A binder for this site on N-acetylglutamate synthase from Gordonibacter sp. faces a mixed chemical problem. The target's strands present greasy and aromatic side chains right beside charged ones, so covering the former means accommodating the latter.

The target sequence: MDARTSFRYRQRGTVVWAEYDGGDIVQGHLLGTVDARGGLRFHYHHLNAQGEMRAGVCESTPCLLPDGRLRMEESWQWLTDDCSAGHSVIEEA

The starting binder, a 115-residue nanobody: QLQLVESGGGLVQAGGSMRLSCAASRNIILYAVGWHRQAPGKQRELVAKIYVPLTYLADSVKGRFTISRDNTKNTVYLQMNSLKVEDTAVYYCAASDVSAGIEYWGQGTQVTVSS

Structure prediction before any mutation:
Amino acid sequence: MDARTSFRYRQRGTVVWAEYDGGDIVQGHLLGTVDARGGLRFHYHHLNAQGEMRAGVCESTPCLLPDGRLRMEESWQWLTDDCSAGHSVIEEA
Amino acid sequence: QLQLVESGGGLVQAGGSMRLSCAASRNIILYAVGWHRQAPGKQRELVAKIYVPLTYLADSVKGRFTISRDNTKNTVYLQMNSLKVEDTAVYYCAASDVSAGIEYWGQGTQVTVSS
């Protein structure tokens, strides 16, 4: 995910959705759920600057470190192109 | 454009209680929202943070402060009990979208604890 990407999140109950753009992304959308522990499970799709449609799924699990920084562990899978999958960790600086 | 407005600060006697509010202009459930404070001549320090049900409290305020959120009002609260003179500071609300690396700050609200 490019740090230049802007998300406009909205929520109704446990349902979360957003549109996003910026960086290499012309227009993107996500839809998913948040559970009581802060876990996210969402599907997303976007059009990139090369005119390609990309879609994927992501599951994100948060925790707060002993010093208060947020750490998120993500499992993701692309549903387009090579259908690659992976895991990543994002921490507040 | 997320806007944060703090309220609830003021003057309180040591041993007293005070509740700060941070009202957001839109949904903040996907943001890590924290309270920071800065006393005169000191560096700003993180006091409390909430991300959905997960919470953090700095050692200096554990047992005295609690942080909570009301998602129907897009508001985060800092309940401060057993206040001490050393809690005197400007308290700032900050909301962070960690995935995007973007952080928003409120204007701050003064808390003054008199002995």

Every structure and binding outcome here comes from computational prediction, with nothing measured. Numbering is sequential along each chain. Replacements are always in the binder, and the residues they contact are the target's. Each variant builds on the current lead, initially the starting design.

The first variant changes Y to I at position 51 and Y to K at position 56. These CDR2 tyrosines rest on target P62 and L70, and on the P66–G68 loop, respectively. The result is a looser predicted binder than the current lead. The model cannot place it reliably, so contacts offer no explanation.

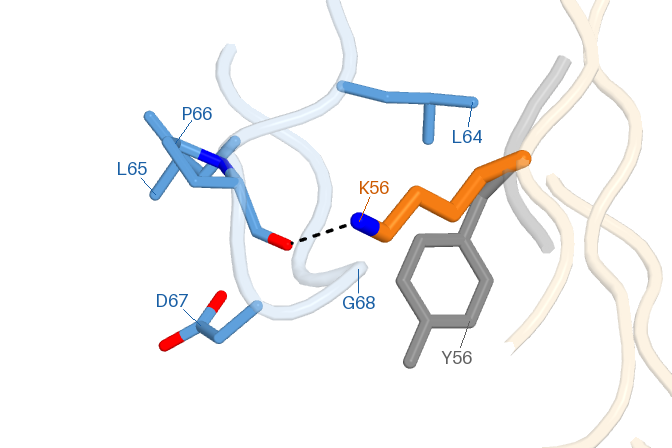
Y to K at position 56 beside target L64–G68, with the old side chain gray, the new one orange and the target blue. Here and below, any dashes link polar atoms that lie close in one sampled model; some don't hold up in repeat predictions, and the text doesn't count them.

Next come L to H at position 54, which lies against target P62–L64, and Y to E at position 56, on the adjoining loop. Given these replacements, the variant is expected to fall short of the current lead. Its placement is uncertain, though polar groups may suit this largely nonpolar stretch poorly.

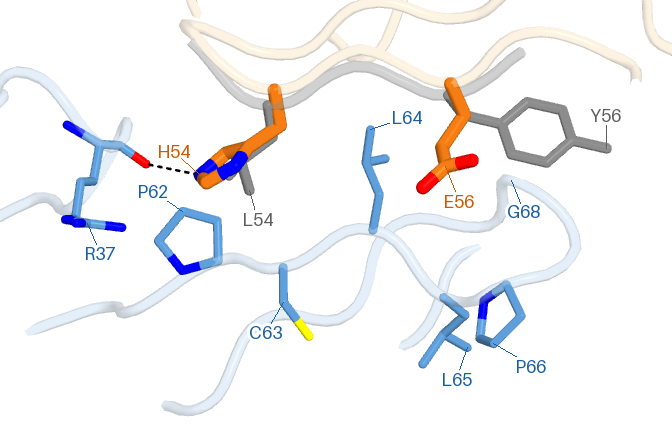
L to H at position 54 and Y to E at position 56, near target R37, P62–P66 and G68.

R to A at position 26 and V to T at position 52 alter residues that graze target Y9 and sit on G38, respectively. This variant is modelled to be about as good a binder as the current lead, which stays. Binder A26 has no stable partner and T52 skims R37 and G38, suggesting little was at stake.

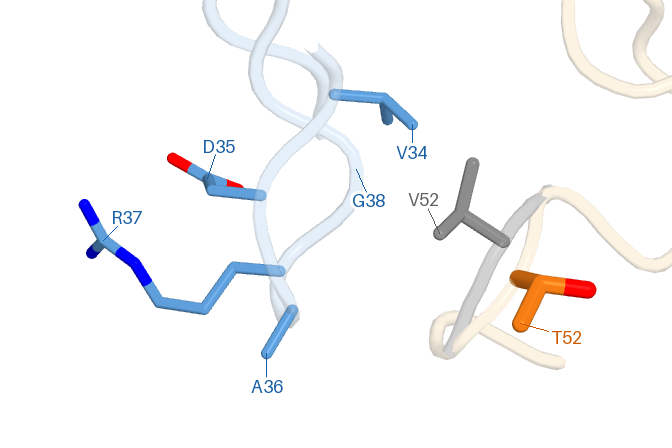
V to T at position 52, beside target V34–G38.

Now consider P to T at position 53, against target A36 and R37, with S to T at position 96, hydrogen-bonded to E92. The result is a tighter predicted binder and becomes the current lead. Binder T53 hydrogen-bonds to the A36 backbone, a bond proline cannot donate, while T96 only brushes E92. Binder Y31 and D97 also engage Y9, so the gain may be distributed.

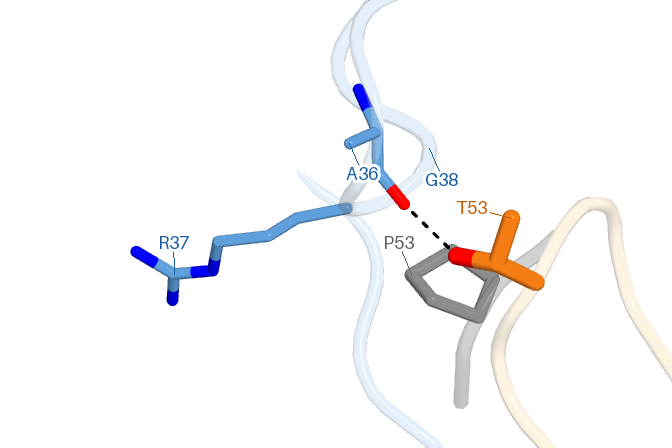
P to T at position 53, beside target A36–G38.

I to F at position 29, which touches target Q11, accompanies S to R at position 99, which scarcely reaches E74 and I90. This variant is expected to surpass the current lead, and both replacements carry forward. Binder F29 adds V16 and V34. R99, in CDR3, lies against F7, F42 and M72, hydrogen-bonds to S60 and forms a salt bridge with E74. Arginine's long stem and charged tip plausibly suit this mixed patch.

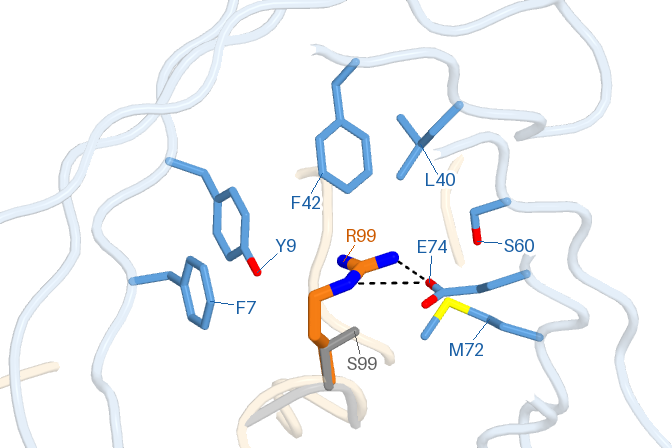
S to R at position 99, among target F7, F42, S60, M72 and E74.

L to F at position 30 enlarges a residue on target Y9, V16 and L40, and V to L at position 98 enlarges one on L70, M72, I90 and E92. The variant is computed to bind worse than the current lead. Binder F30 adds V34 and L98 adds E91, but R26, V52 and D97 lose contacts, perhaps because the bulk shifts the fit.

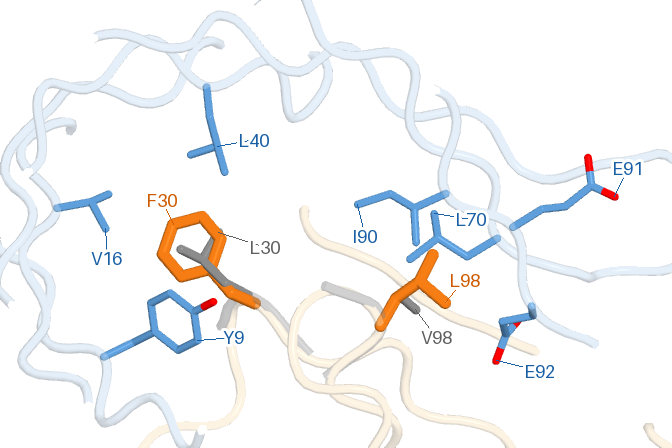
V to L at position 98 and L to F at position 30, with target Y9, V16, L40, L70 and I90–E92.

L to F at position 30, on that same patch, returns with V to W at position 52, which touches target V34 and G38. Predicted binding is about as tight as the current lead's, and neither is kept. Binder W52 spreads onto Q11, A36 and R37 while F30 loses L40, so gains and losses may cancel.

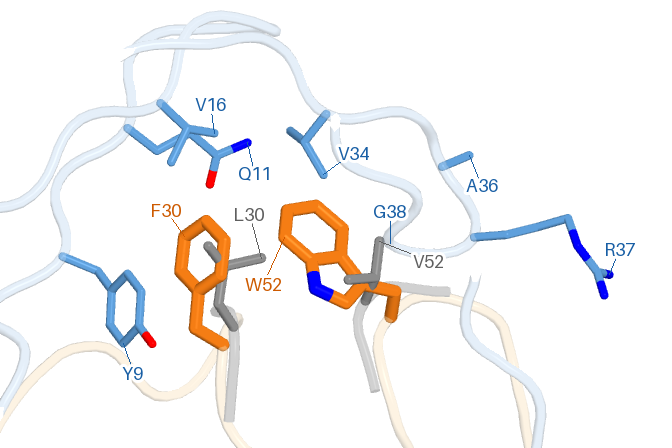
V to W at position 52 and L to F at position 30, with target Y9, Q11, V16, V34 and A36–G38.

Y to K at position 56, now on target D67 and G68, is paired with A to Y at position 100, on F7. The variant is expected to trail the current lead. Binder K56 moves to L65 and P66, Y100 finds no new partner, and D97 releases Y9, a loss that may contribute.

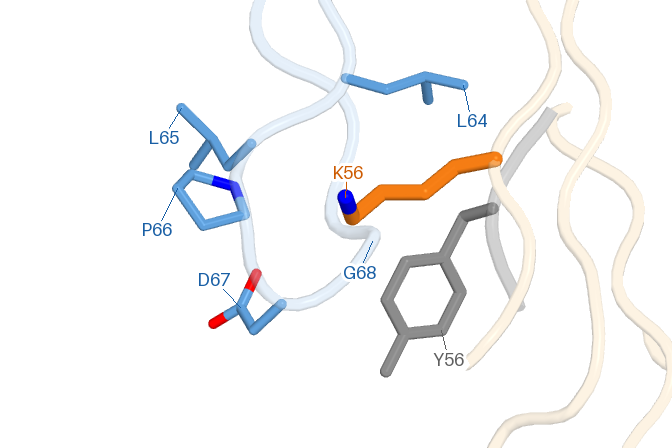
Y to K at position 56, beside target L64–G68.

Y to T at position 56, on the same loop, comes with D to Y at position 97, which hydrogen-bonds to target Y9. This is a worse predicted binder than the current lead. Binder T56 shifts to L64, and Y97 touches Y9 without the bond. Binder N27 and Y31 also leave Y9, hinting that aspartate helps organize this cluster.

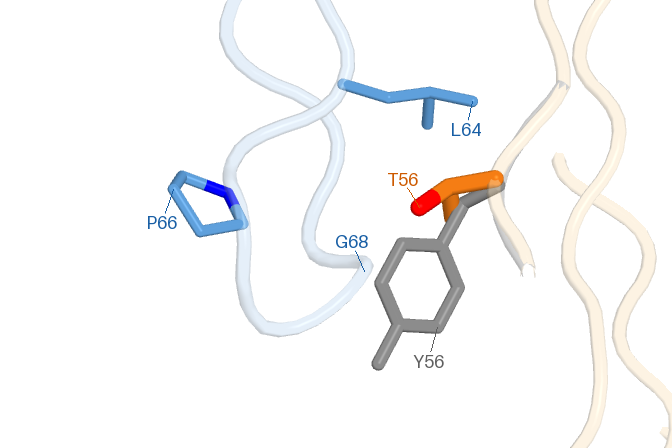
Y to T at position 56 near target L64, P66 and G68, with the old binder overlaid on the new pose.

Next are F to M at position 29, covering target Q11, V16 and V34, and V to K at position 98, on L70, M72, I90 and E92. The result is modelled to bind more loosely than the current lead. Binder M29 keeps only Q11, and K98 loses L70 and M72. Charge is probably unwelcome on that greasy patch, even beside E92.

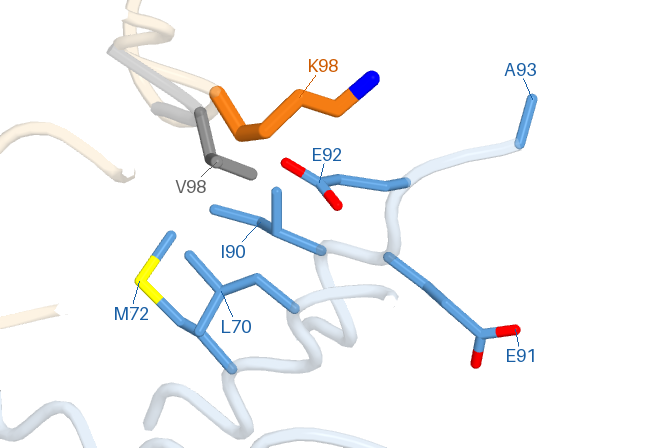
V to K at position 98, near target L70, M72 and I90–A93.

F to I at position 29 restores the original residue where the ring meets target Q11, V16 and V34, alongside V to L at position 52, on V34 and G38. The variant is expected to roughly equal the current lead, which stays. Binder I29 trades V34 for Y9 and L52 keeps both partners, apparently an even exchange.

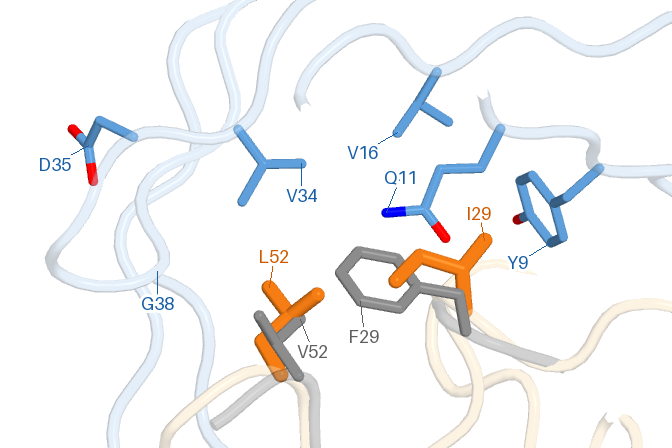
F to I at position 29 and V to L at position 52, with target Y9, Q11, V16, V34 and G38.

L to H at position 30, on target Y9, V16 and L40, joins T to D at position 55, which grazes L64. The variant is computed to be a worse binder than the current lead. Binder D55 remains peripheral, while H30 retains only Y9. A polar ring likely makes a poor partner for V16 and L40.

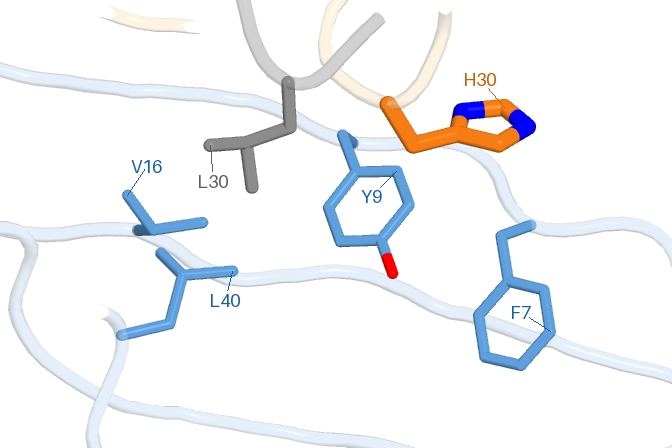
L to H at position 30, among target F7, Y9, V16 and L40.

F to S at position 29 removes the ring from target Q11, V16 and V34, while I to K at position 102 changes a residue resting on R4. The result is a tighter predicted binder and becomes the current lead. Binder S29 hydrogen-bonds to Q11, and K102 to S6. Either bond may help outweigh the lost packing.

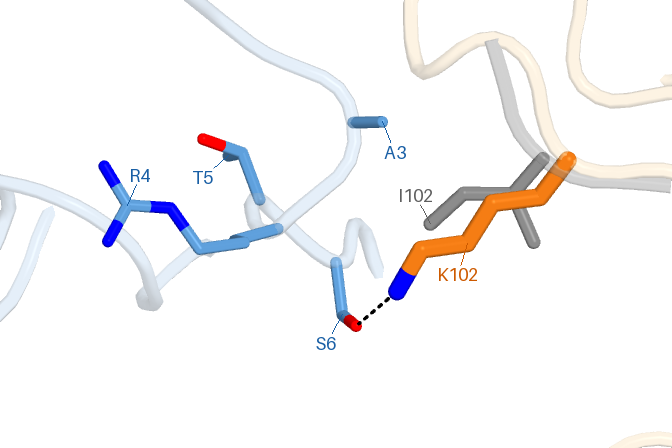
I to K at position 102, beside target A3–S6.

T to S at position 96, lightly touching target E92, and R to S at position 99, engaging F7, F42 and E74, both restore starting residues. Given these, the variant is expected to fall short of the current lead. Binder S96 still brushes E92, but S99 makes only glancing contacts, so the lost salt bridge and packing are the likelier cause.

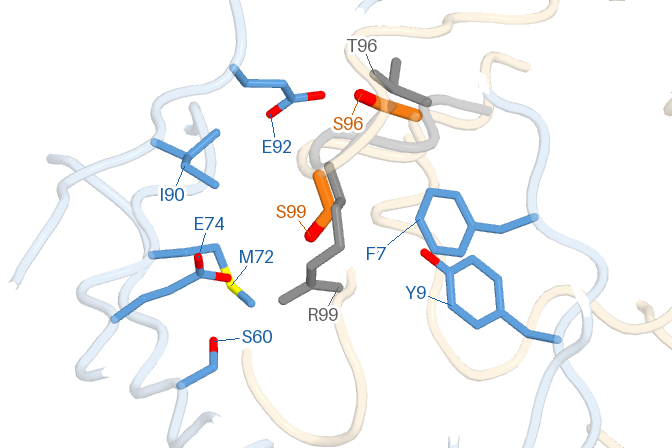
R to S at position 99 and T to S at position 96, with target F7, Y9, E74, I90 and E92.

Y to R at position 51, on target P62 and L70, is combined with Y to A at position 56, on D67 and G68. The variant is modelled to bind about as well as the current lead and is not kept. Binder R51 retains L70 and hydrogen-bonds to the G38 backbone, and T96 bonds to E92, possibly compensating for A56, which merely skims L64.

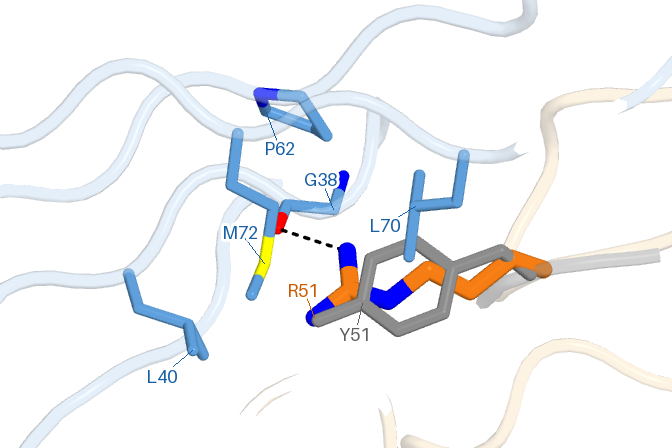
Y to R at position 51, among target G38, L40, P62, L70 and M72.

N to S at position 27 and D to K at position 97 both alter residues on target Y9, the aspartate supplying a hydrogen bond. The result is a far looser predicted binder than the current lead. Binder S27 disengages, K97 bonds to the F7 backbone instead, and Y31 leaves Y9. Dismantling this cluster probably explains the large drop.

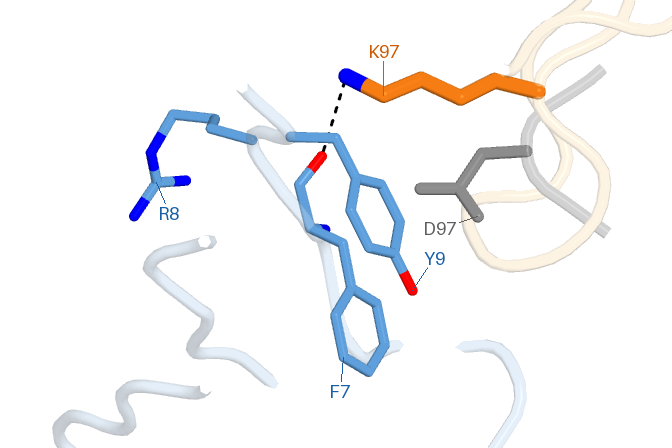
D to K at position 97, beside target F7, R8 and Y9.

N to Y at position 27, on target Y9, accompanies A to W at position 100, on F7. The variant is expected to trail the current lead. Binder Y27 adds R10 and Q11, and W100 adds M1, but S29, T53 and V98 lose packing. The large rings may nudge the binder out of register.

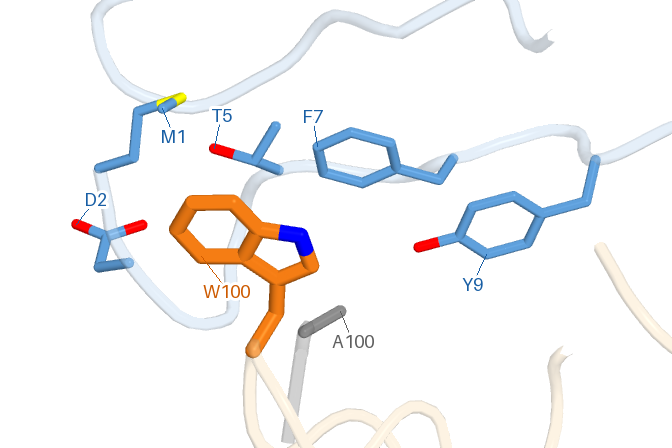
A to W at position 100, near target M1, D2, T5, F7 and Y9.

The best design overall is predicted to bind far better than the start. It carries I to S at position 29, P to T at position 53, S to T at position 96, S to R at position 99 and I to K at position 102.

Its sequence: QLQLVESGGGLVQAGGSMRLSCAASRNISLYAVGWHRQAPGKQRELVAKIYVTLTYLADSVKGRFTISRDNTKNTVYLQMNSLKVEDTAVYYCAATDVRAGKEYWGQGTQVTVSS

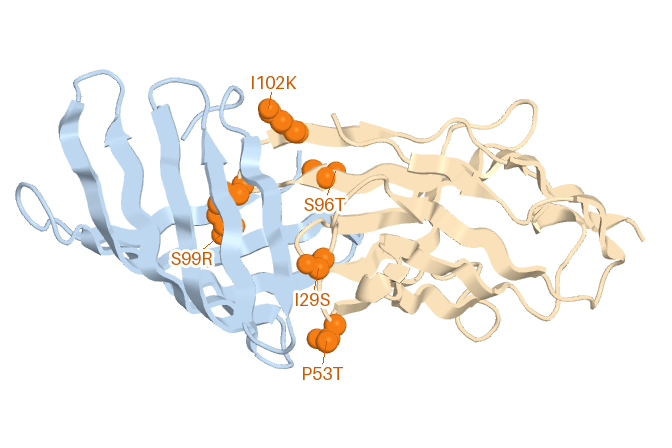
The final complex, with the target pale blue, the binder pale orange and side chains differing from the start as orange spheres.

Because replacements came in pairs, individual preferences are inferences. In CDR3, the predictions favor an aspartate at 97 bonding to target Y9, a compact hydrophobe at 98 on L70, M72 and I90, and an arginine at 99 reaching E74. They favor leucines at 30 and 54 for nonpolar packing, and hydrogen-bonding residues at 29, 53 and 102 for target Q11, A36 and S6. Position 52 appears tolerant, while tyrosine is the safer choice at 56, though not indispensable.

The predictions discourage stripping contacts from target Y9, putting histidine at 30 or charge at 98, and placing large rings at 100. Here, matching the local chemistry appears to matter more than adding bulk.